# Tuning an antibody against DnaJ homolog subfamily C member 12

The target is DnaJ homolog subfamily C member 12, a J-domain co-chaperone from jawed vertebrates. The site of interest is mostly helical, with an adjoining loop, and mixes charged, polar and hydrophobic side chains.

Target sequence: MDAILNYRSEETEDYYTLLGCDELSSVEQILTEFKLRALECHPDKHPENSKAVETFQKLQKAKDILTNEESRARYDHWRRSQVSMPFQQWEALSDSVKMVGFSLG

Starting antibody Fv: VH: QVQLVQSGAEVKKPGASVKVSCKASGYDLTVFDYEWVRQAPRQGLEWMGEISGSVGNTRLNQKFKDRVTMTRDTSTSTVYMELSSLRSEDTAVYYCARDSGTISMAYWGQGTLVTVSS VL: DIVMTQTPLSLSVTPGQPASISCRSSQSLDDSKGASSLYWYLHKPGQPPQLLIYEFSNRFSGVPDRFSGSGSGTDFTLKISRVEAEDVGVYYCMQESGTSETFGGGTKVEIK

Predicted starting complex, target first:
Amino acid sequence: MDAILNYRSEETEDYYTLLGCDELSSVEQILTEFKLRALECHPDKHPENSKAVETFQKLQKAKDILTNEESRARYDHWRRSQVSMPFQQWEALSDSVKMVGFSLG
Amino acid sequence: QVQLVQSGAEVKKPGASVKVSCKASGYDLTVFDYEWVRQAPRQGLEWMGEISGSVGNTRLNQKFKDRVTMTRDTSTSTVYMELSSLRSEDTAVYYCARDSGTISMAYWGQGTLVTVSS
Amino acid sequence: DIVMTQTPLSLSVTPGQPASISCRSSQSLDDSKGASSLYWYLHKPGQPPQLLIYEFSNRFSGVPDRFSGSGSGTDFTLKISRVEAEDVGVYYCMQESGTSETFGGGTKVEIK
Repeated sequence: MDAILNYRSEETEDYYTLLGCDELSSVEQILTEFKLRALECHPDKHPENSKAVETFQKLQKAKDILTNEESRARYDHWRRSQVSMPFQQWEALSDSVKMVGFSLG
Repeated sequence: QVQLVQSGAEVKKPGASVKVSCKASGYDLTVFDYEWVRQAPRQGLEWMGEISGSVGNTRLNQKFKDRVTMTRDTSTSTVYMELSSLRSEDTAVYYCARDSGTISMAYWGQGTLVTVSS
Repeated sequence: DIVMTQTPLSLSVTPGQPASISCRSSQSLDDSKGASSLYWYLHKPGQPPQLLIYEFSNRFSGVPDRFSGSGSGTDFTLKISRVEAEDVGVYYCMQESGTSETFGGGTKVEIK
């Protein structure tokens, strides 16, 4: 059980963990932590460093999802569900199921 | 080369809407956020809001939130700002700028003049 | 909203002489780590604004070293050690703390 949960954690790092935040963090806290972490890998500061750009994209995505009420609620729902698929895939599947008129439960 | 190219000048009547485009080139649009800033004649710069290139979420200045819509189209590398219910006070140059977190608005579009006249 | 107040409203400077522009915020701009989300832009007529200083004191790439930023809390300063003809324009400070962004009213710099 722990290996399965850790396996999923290692492959899709939690947005809260990536930003050093948690489910109780305010939007202002999330933005502050994002800004501090983003500065160290900023593409405009490190234009030749492809690793920095990749890290920045991860921080941007986490910040964008967690600082919008609707997307944050969907992300938290996915986290509580503990399904074995990545959030983006789960989100796309959930939208398709709504179109055919039933829920995934 | 990082470049933001905006749509051309527009003339509108009060009550109409305007949609300004900002095409990003030389990089992946989805990596950054995009700011919209305007400047009315003889006035300073005024922030209108921002849109995420990655997910399309927005953060809007409360002054405009009921009249402004920001969207993006990742397939054409373009962000849009639409301002509705135009008034003469909305006459301004509208700029898009790329926001990279703590280095905000390092790259700007050339500006789009919107004139609202009765 | 955080109000940004710039002084002076205009400067007329002899070429080669220093200039100093002040920006005051209605609330502290310091974050929990001691940095400040304060920016300086130069807006020349016929051009888009250009970034000079980010995070109150860091020069953006390509900005001459005659430009420097300093300050903390509510008080920030942009200094130009030797004004050149190409430095003419309107200078704006800007804050990006929390969920809003606010520009100062601008300071026009001219050569006399």

Binder residues are labelled heavy or light and numbered sequentially along each chain, not by an antibody scheme. All structures and binding outcomes here come from computed models of the complex, not from measurements. Each candidate is compared with the baseline, the best design so far.

## 1. Heavy Val31

Heavy Val31 rests against target Phe56 and Gln57, and its backbone hydrogen-bonds to Gln60. How does alanine in its place compare with the baseline?

Result: Predicted affinity falls short. No reliable pose emerges, but alanine is probably too small to cover this patch.

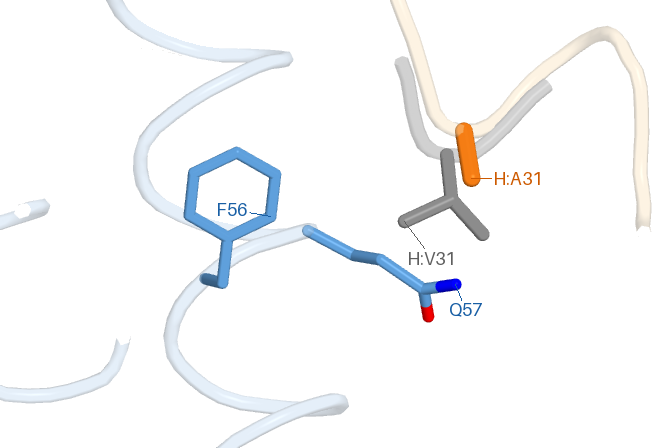
Alanine (orange) in place of heavy Val31 (gray), with target Phe56 and Gln57 in blue. Each close-up shows one of several predicted models, with close polar atoms joined by dashes; a bond that most other predictions lack is treated as absent in the text.

## 2. Heavy Asn57

Heavy Asn57 hydrogen-bonds to target Ser71 and the Asp64 backbone, and touches Asn68. What does serine in its place do to binding?

Result: It impairs predicted binding. The pose is uncertain, though the shorter serine may be unable to span those partners.

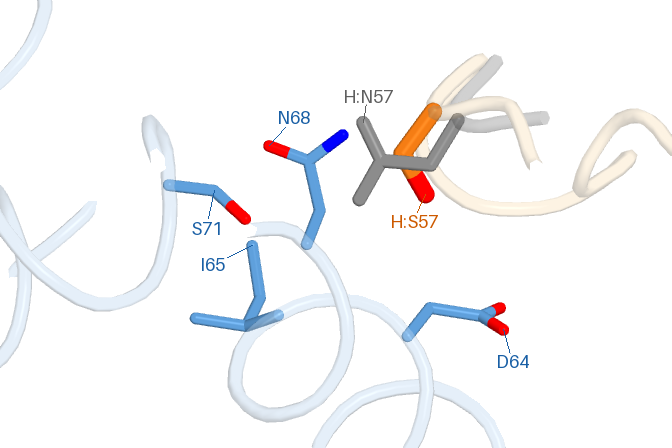
Serine in place of heavy Asn57, near target Asp64, Asn68 and Ser71.

## 3. Light Gly98

Light Gly98 grazes target Leu31. Does alanine in its place make binding tighter?

Result: Yes, modelled binding is tighter, and this candidate becomes the baseline. Alanine brushes target Val27, Glu28 and Leu31, while light Asp31 gains contact with target Thr32. The methyl group may fill a small gap or steady the loop.

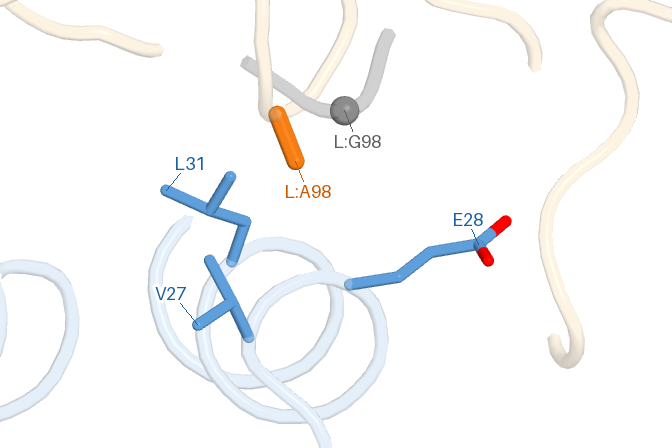
Alanine in place of light Gly98, near target Val27, Glu28 and Leu31, with the old binder overlaid on the new pose.

## 4. Heavy Asp33

Heavy Asp33 forms a salt bridge with target Lys63 but lies near the like-charged Asp64. Does tyrosine in its place give better affinity?

Result: No, predicted affinity is far poorer. The model settles on no dependable pose; the ring may be too bulky here.

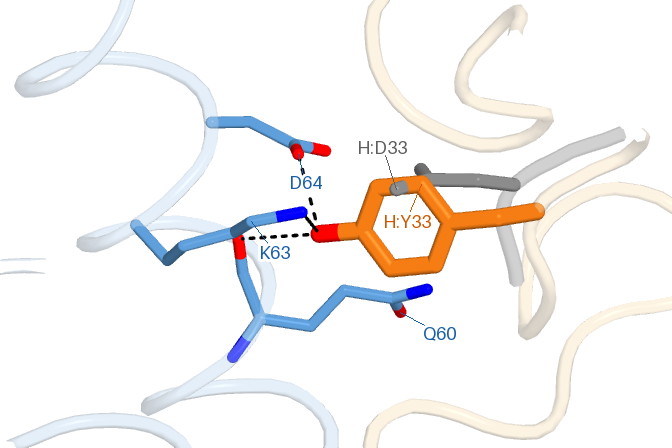
Tyrosine in place of heavy Asp33, near target Gln60, Lys63 and Asp64.

## 5. Heavy Gly101

Heavy Gly101 only skims target Phe34. Is binding worse with asparagine in its place?

Result: No, the predictions are comparable, and the baseline stays. Asparagine hydrogen-bonds to the target's Ala38 backbone and lies against Ala38, Pro43 and Phe56. Contacts lost by heavy Ile103 and light Asp31 may offset the gains.

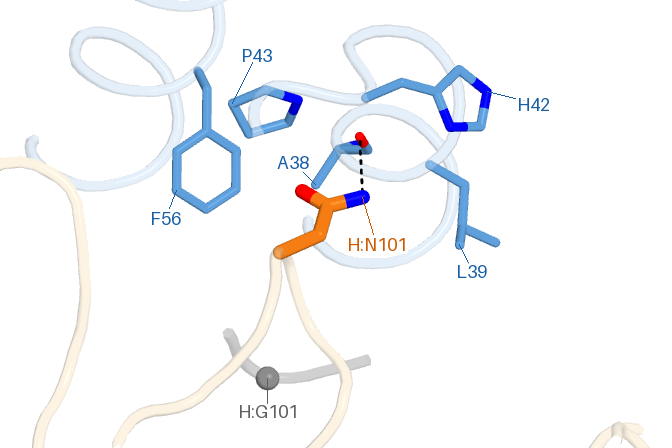
Asparagine in place of heavy Gly101, near target Ala38, Pro43 and Phe56, with the old binder overlaid on the new pose.

## 6. Heavy Ser100

Heavy Ser100 touches and hydrogen-bonds to target His42. How does threonine in its place compare?

Result: It trails the baseline in computed affinity. Threonine still meets target His42, bonding through its own backbone, and adds a hydrogen bond to Asp44. These contacts do not explain the decline.

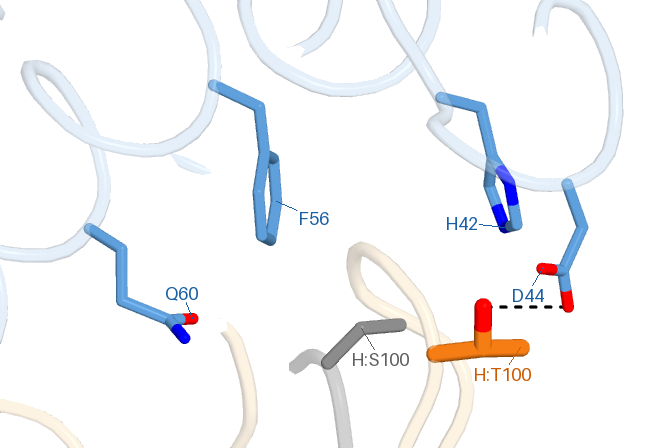
Threonine in place of heavy Ser100, near target His42 and Asp44.

## 7. Heavy Gly101

Heavy Gly101 has just a glancing contact with target Phe34. What does glutamine in its place do?

Result: It weakens predicted binding. With no trustworthy pose, it is unclear why glutamine fares worse than asparagine.

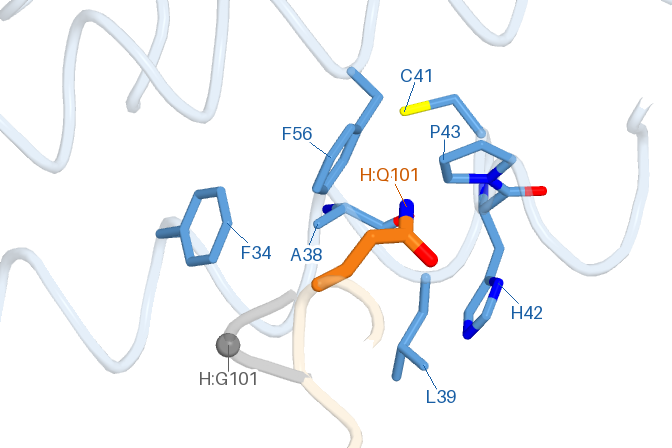
Glutamine in place of heavy Gly101, near target Phe34, Ala38, Pro43 and Phe56.

## 8. Heavy Ile103

Heavy Ile103 leans on target His42. Does serine in its place tighten binding?

Result: No, modelled binding is weaker. Serine makes no lasting target contact. Although other residues gain contacts, they apparently cannot make up for the missing hydrophobic side chain.

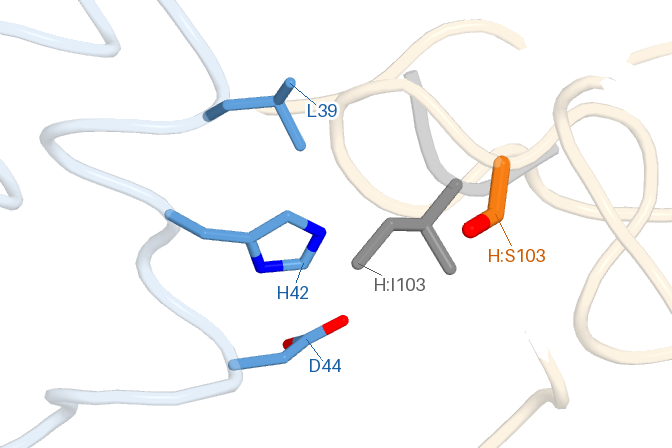
Serine in place of heavy Ile103, near target Leu39, His42 and Asp44.

## 9. Heavy Val31

Heavy Val31 still contacts target Phe56, Gln57 and Gln60. Now that the baseline carries light Ala98, does alanine in place of heavy Val31 improve affinity?

Result: No, predicted affinity is again poorer. Alanine keeps target Gln57 but loses the Phe56 contact and the backbone bond to Gln60, suggesting that valine's bulk helps seat this loop.

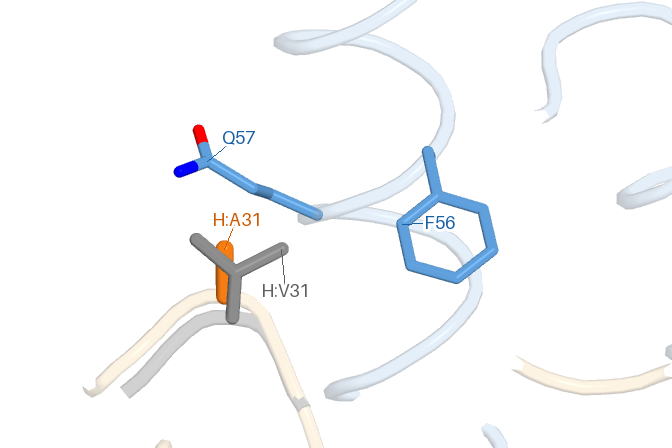
Alanine in place of heavy Val31, beside target Phe56 and Gln57.

## 10. Heavy Asp99

Heavy Asp99 scarcely reaches target Gln60. Is binding worse with glutamine in its place?

Result: No, it is predicted to be better, and the edit is carried forward. Glutamine hydrogen-bonds to target Gln60, probably helped by its longer reach and an amide that both donates and accepts. Heavy Thr102 also gains contact with target Phe34, while heavy Ile103 and light Asp31 lose packing.

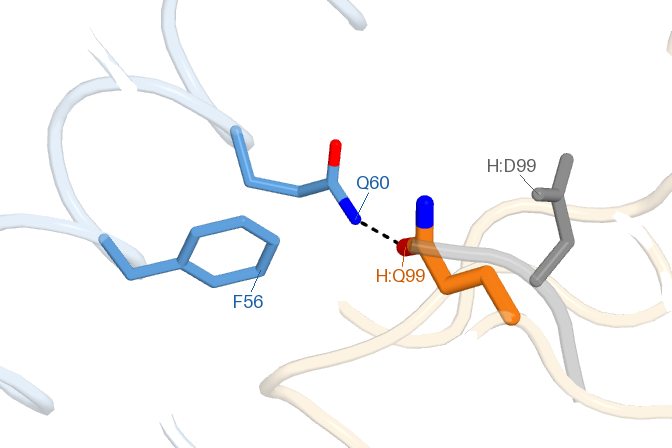
Glutamine in place of heavy Asp99, near target Phe56 and Gln60.

## 11. Heavy Ser52

Heavy Ser52 sits against target Asp64 and hydrogen-bonds to it. How does arginine in its place compare?

Result: Computed affinity falls far below the baseline. Arginine forms a salt bridge with target Asp64 and a hydrogen bond to Thr67, but approaches the positive Lys63. Heavy Val55, light Lys33 and light Ser37 lose contacts. Repulsion and crowding probably outweigh the new bonds.

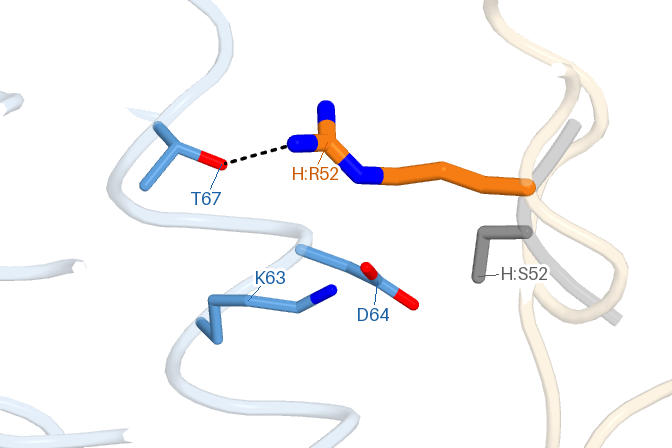
Arginine in place of heavy Ser52, near target Lys63, Asp64 and Thr67.

## 12. Heavy Val31

Heavy Val31 covers target Phe56 and Gln57, with a backbone bond to Gln60. What does isoleucine in its place do?

Result: It leaves predicted binding about the same, so valine stays. Isoleucine makes the same contacts, suggesting that either branched hydrophobic side chain is large enough.

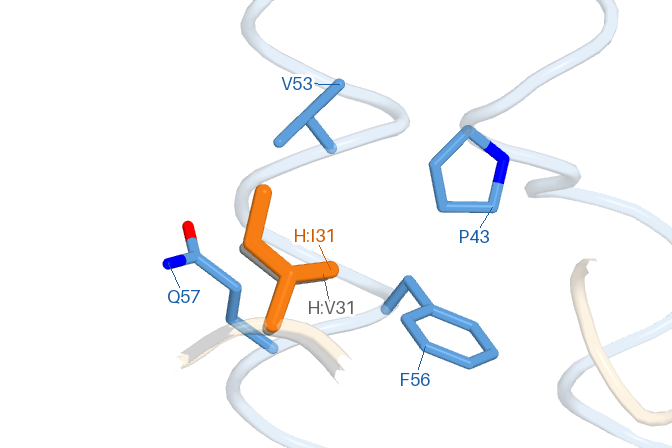
Isoleucine in place of heavy Val31, near target Pro43, Val53, Phe56 and Gln57.

## 13. Heavy Asp33

Heavy Asp33 pairs with target Lys63, close to the negative Asp64. Does asparagine in its place make binding tighter?

Result: Yes, modelled binding is tighter, and the edit joins the baseline. Asparagine gives up the salt bridge but touches target Gln60 and hydrogen-bonds to Asp64. Heavy Val31 also reaches target Pro43 and Val53. The likely benefit is turning a repulsion into a bond without adding bulk.

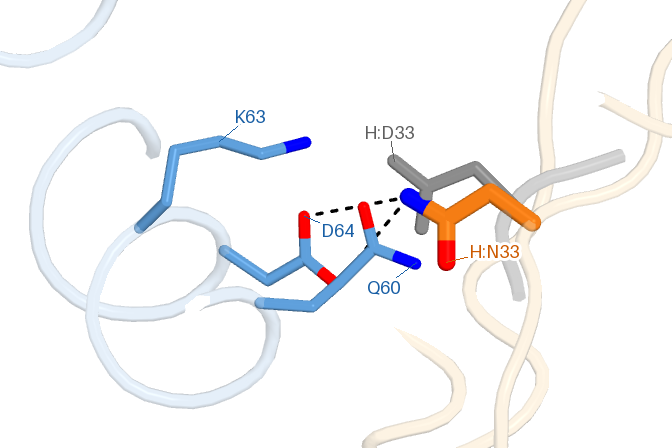
Asparagine in place of heavy Asp33, near target Gln60, Lys63 and Asp64.

## 14. Heavy Asn33

Heavy Asn33 now touches target Gln60 and bonds to Asp64. Does tyrosine in its place give better affinity?

Result: No, predicted affinity is far poorer, with no convincing pose. Tyrosine fares badly whether it replaces an acid or an amide, which points to limited room.

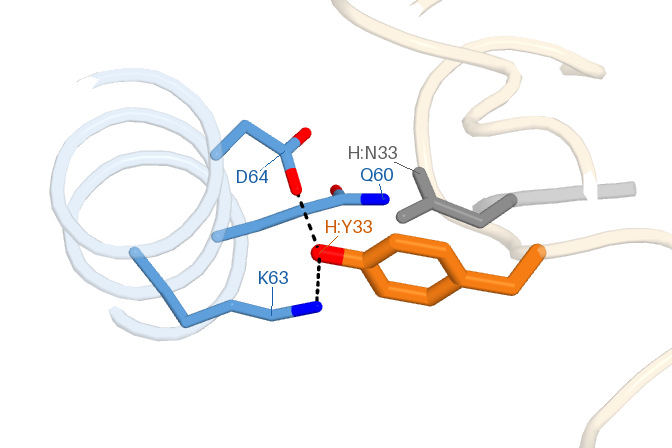
Tyrosine in place of heavy Asn33, near target Gln60, Lys63 and Asp64.

## 15. Heavy Thr102

Heavy Thr102 lies against target Phe34 and Lys35. Is binding worse with valine in its place?

Result: No, the predictions are comparable, and threonine stays. The similarly shaped valine keeps these contacts and adds target Ala38, while heavy Ser100 loses its bond to target His42 and heavy Val31 leaves target Pro43. Shape seems to matter more here than the hydroxyl.

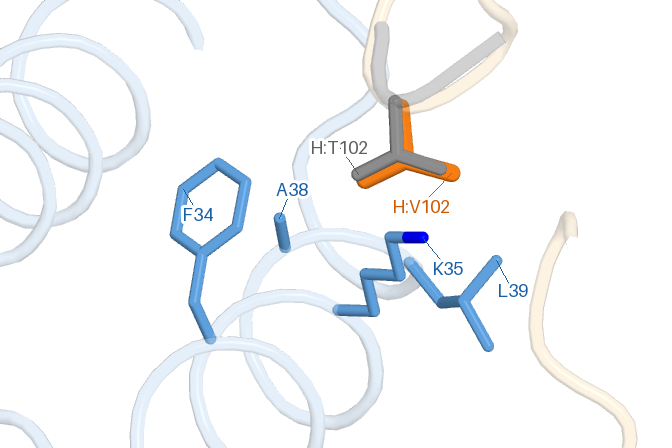
Valine in place of heavy Thr102, near target Phe34, Lys35 and Ala38.

## 16. Heavy Ile103

In this baseline, heavy Ile103 only brushes target His42. How does glycine in its place compare?

Result: It falls short in predicted affinity. Glycine has no stable target contact, heavy Val31 loses its hold on target Pro43, Val53 and Gln60, and heavy Glu50 nears the like-charged target Asp64. Isoleucine may therefore support the arrangement of the binding loops.

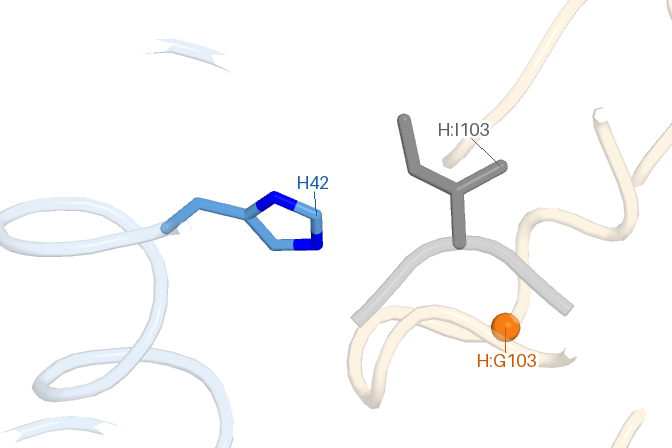
Glycine in place of heavy Ile103, near target His42.

## 17. Heavy Gly101

Heavy Gly101 now lightly touches target His42, Pro43, Asp44 and Phe56. What does leucine in its place do?

Result: Computed binding is essentially unchanged, so glycine stays. Leucine nestles against target Ala38, Leu39, Pro43 and Phe56, and light-chain contacts shift. Losses elsewhere, including the bond from heavy Ser100 to target His42, may cancel the gain. Since leucine fits, size alone cannot explain glutamine's result here.

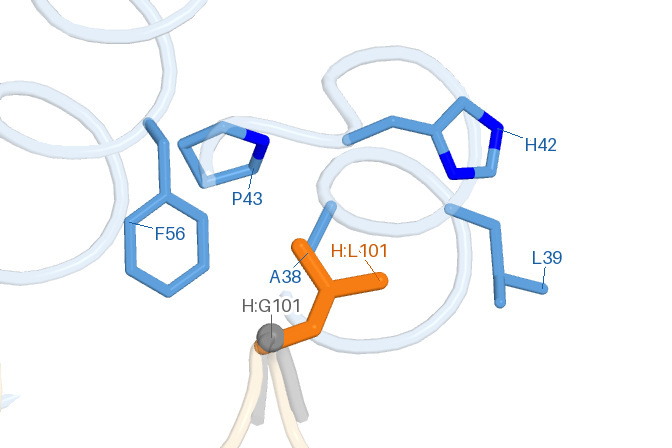
Leucine in place of heavy Gly101, near target Ala38, Leu39, Pro43 and Phe56.

## 18. Heavy Thr30

Heavy Thr30 hydrogen-bonds to target Gln57. Does glutamine in its place tighten binding?

Result: No, predicted binding is about equal, and the baseline stands. Glutamine merely grazes target Gln57, so that hydrogen bond probably contributes little.

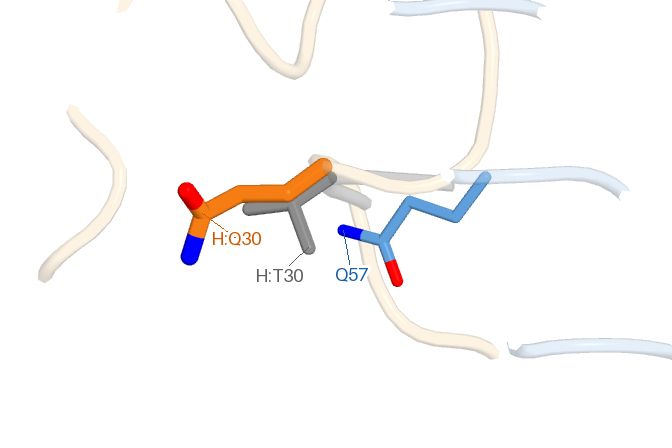
Glutamine in place of heavy Thr30, near target Gln57.

## What this target wants

The best design is candidate 13, with alanine in place of light Gly98, glutamine in place of heavy Asp99 and asparagine in place of heavy Asp33. Its predicted binding is far better than that of the starting design, and its interface is modelled with moderate confidence.

Final sequence: VH: QVQLVQSGAEVKKPGASVKVSCKASGYDLTVFNYEWVRQAPRQGLEWMGEISGSVGNTRLNQKFKDRVTMTRDTSTSTVYMELSSLRSEDTAVYYCARQSGTISMAYWGQGTLVTVSS VL: DIVMTQTPLSLSVTPGQPASISCRSSQSLDDSKGASSLYWYLHKPGQPPQLLIYEFSNRFSGVPDRFSGSGSGTDFTLKISRVEAEDVGVYYCMQESATSETFGGGTKVEIK

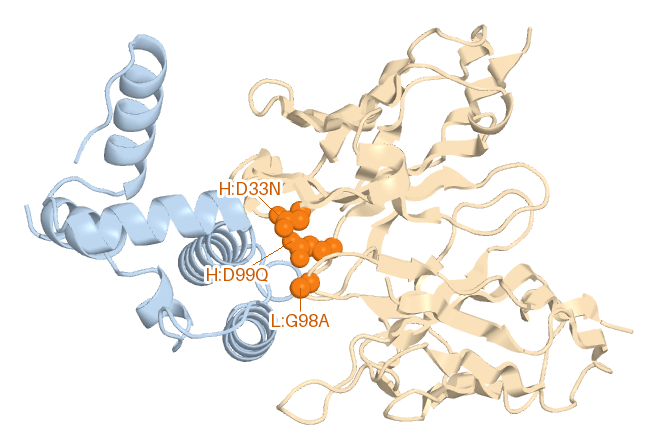
The final complex, with the target pale blue, the binder pale orange and side chains that differ from the start as orange spheres.

The predictions favor a branched hydrophobic residue, valine or isoleucine, at heavy 31, which joins heavy Phe32 over target Pro43 and Phe56. Along target Gln60 and Asp64 they favor neutral hydrogen-bonding side chains: heavy Gln99, Asn33, Ser52 and Asn57. Near target His42 they prefer heavy Ser100 and Ile103, and beside target Val27 they prefer alanine to glycine at light 98.

Modelled salt bridges link heavy Arg98 to target Asp44, light Lys33 to target Glu33, and light Glu55 and Glu96 to target Lys35, though no candidate tests them. Glutamine at heavy 30, asparagine or leucine at heavy 101, and valine at heavy 102 are tolerated without clear gain.

On the heavy chain, the predictions disfavor shrinking Val31, Asn57 or Ile103, and placing threonine at 100 or glutamine at 101. They weigh most strongly against tyrosine at heavy 33 and arginine at heavy 52, where the surface around target Lys63 and Asp64 appears to suit compact, uncharged polar partners.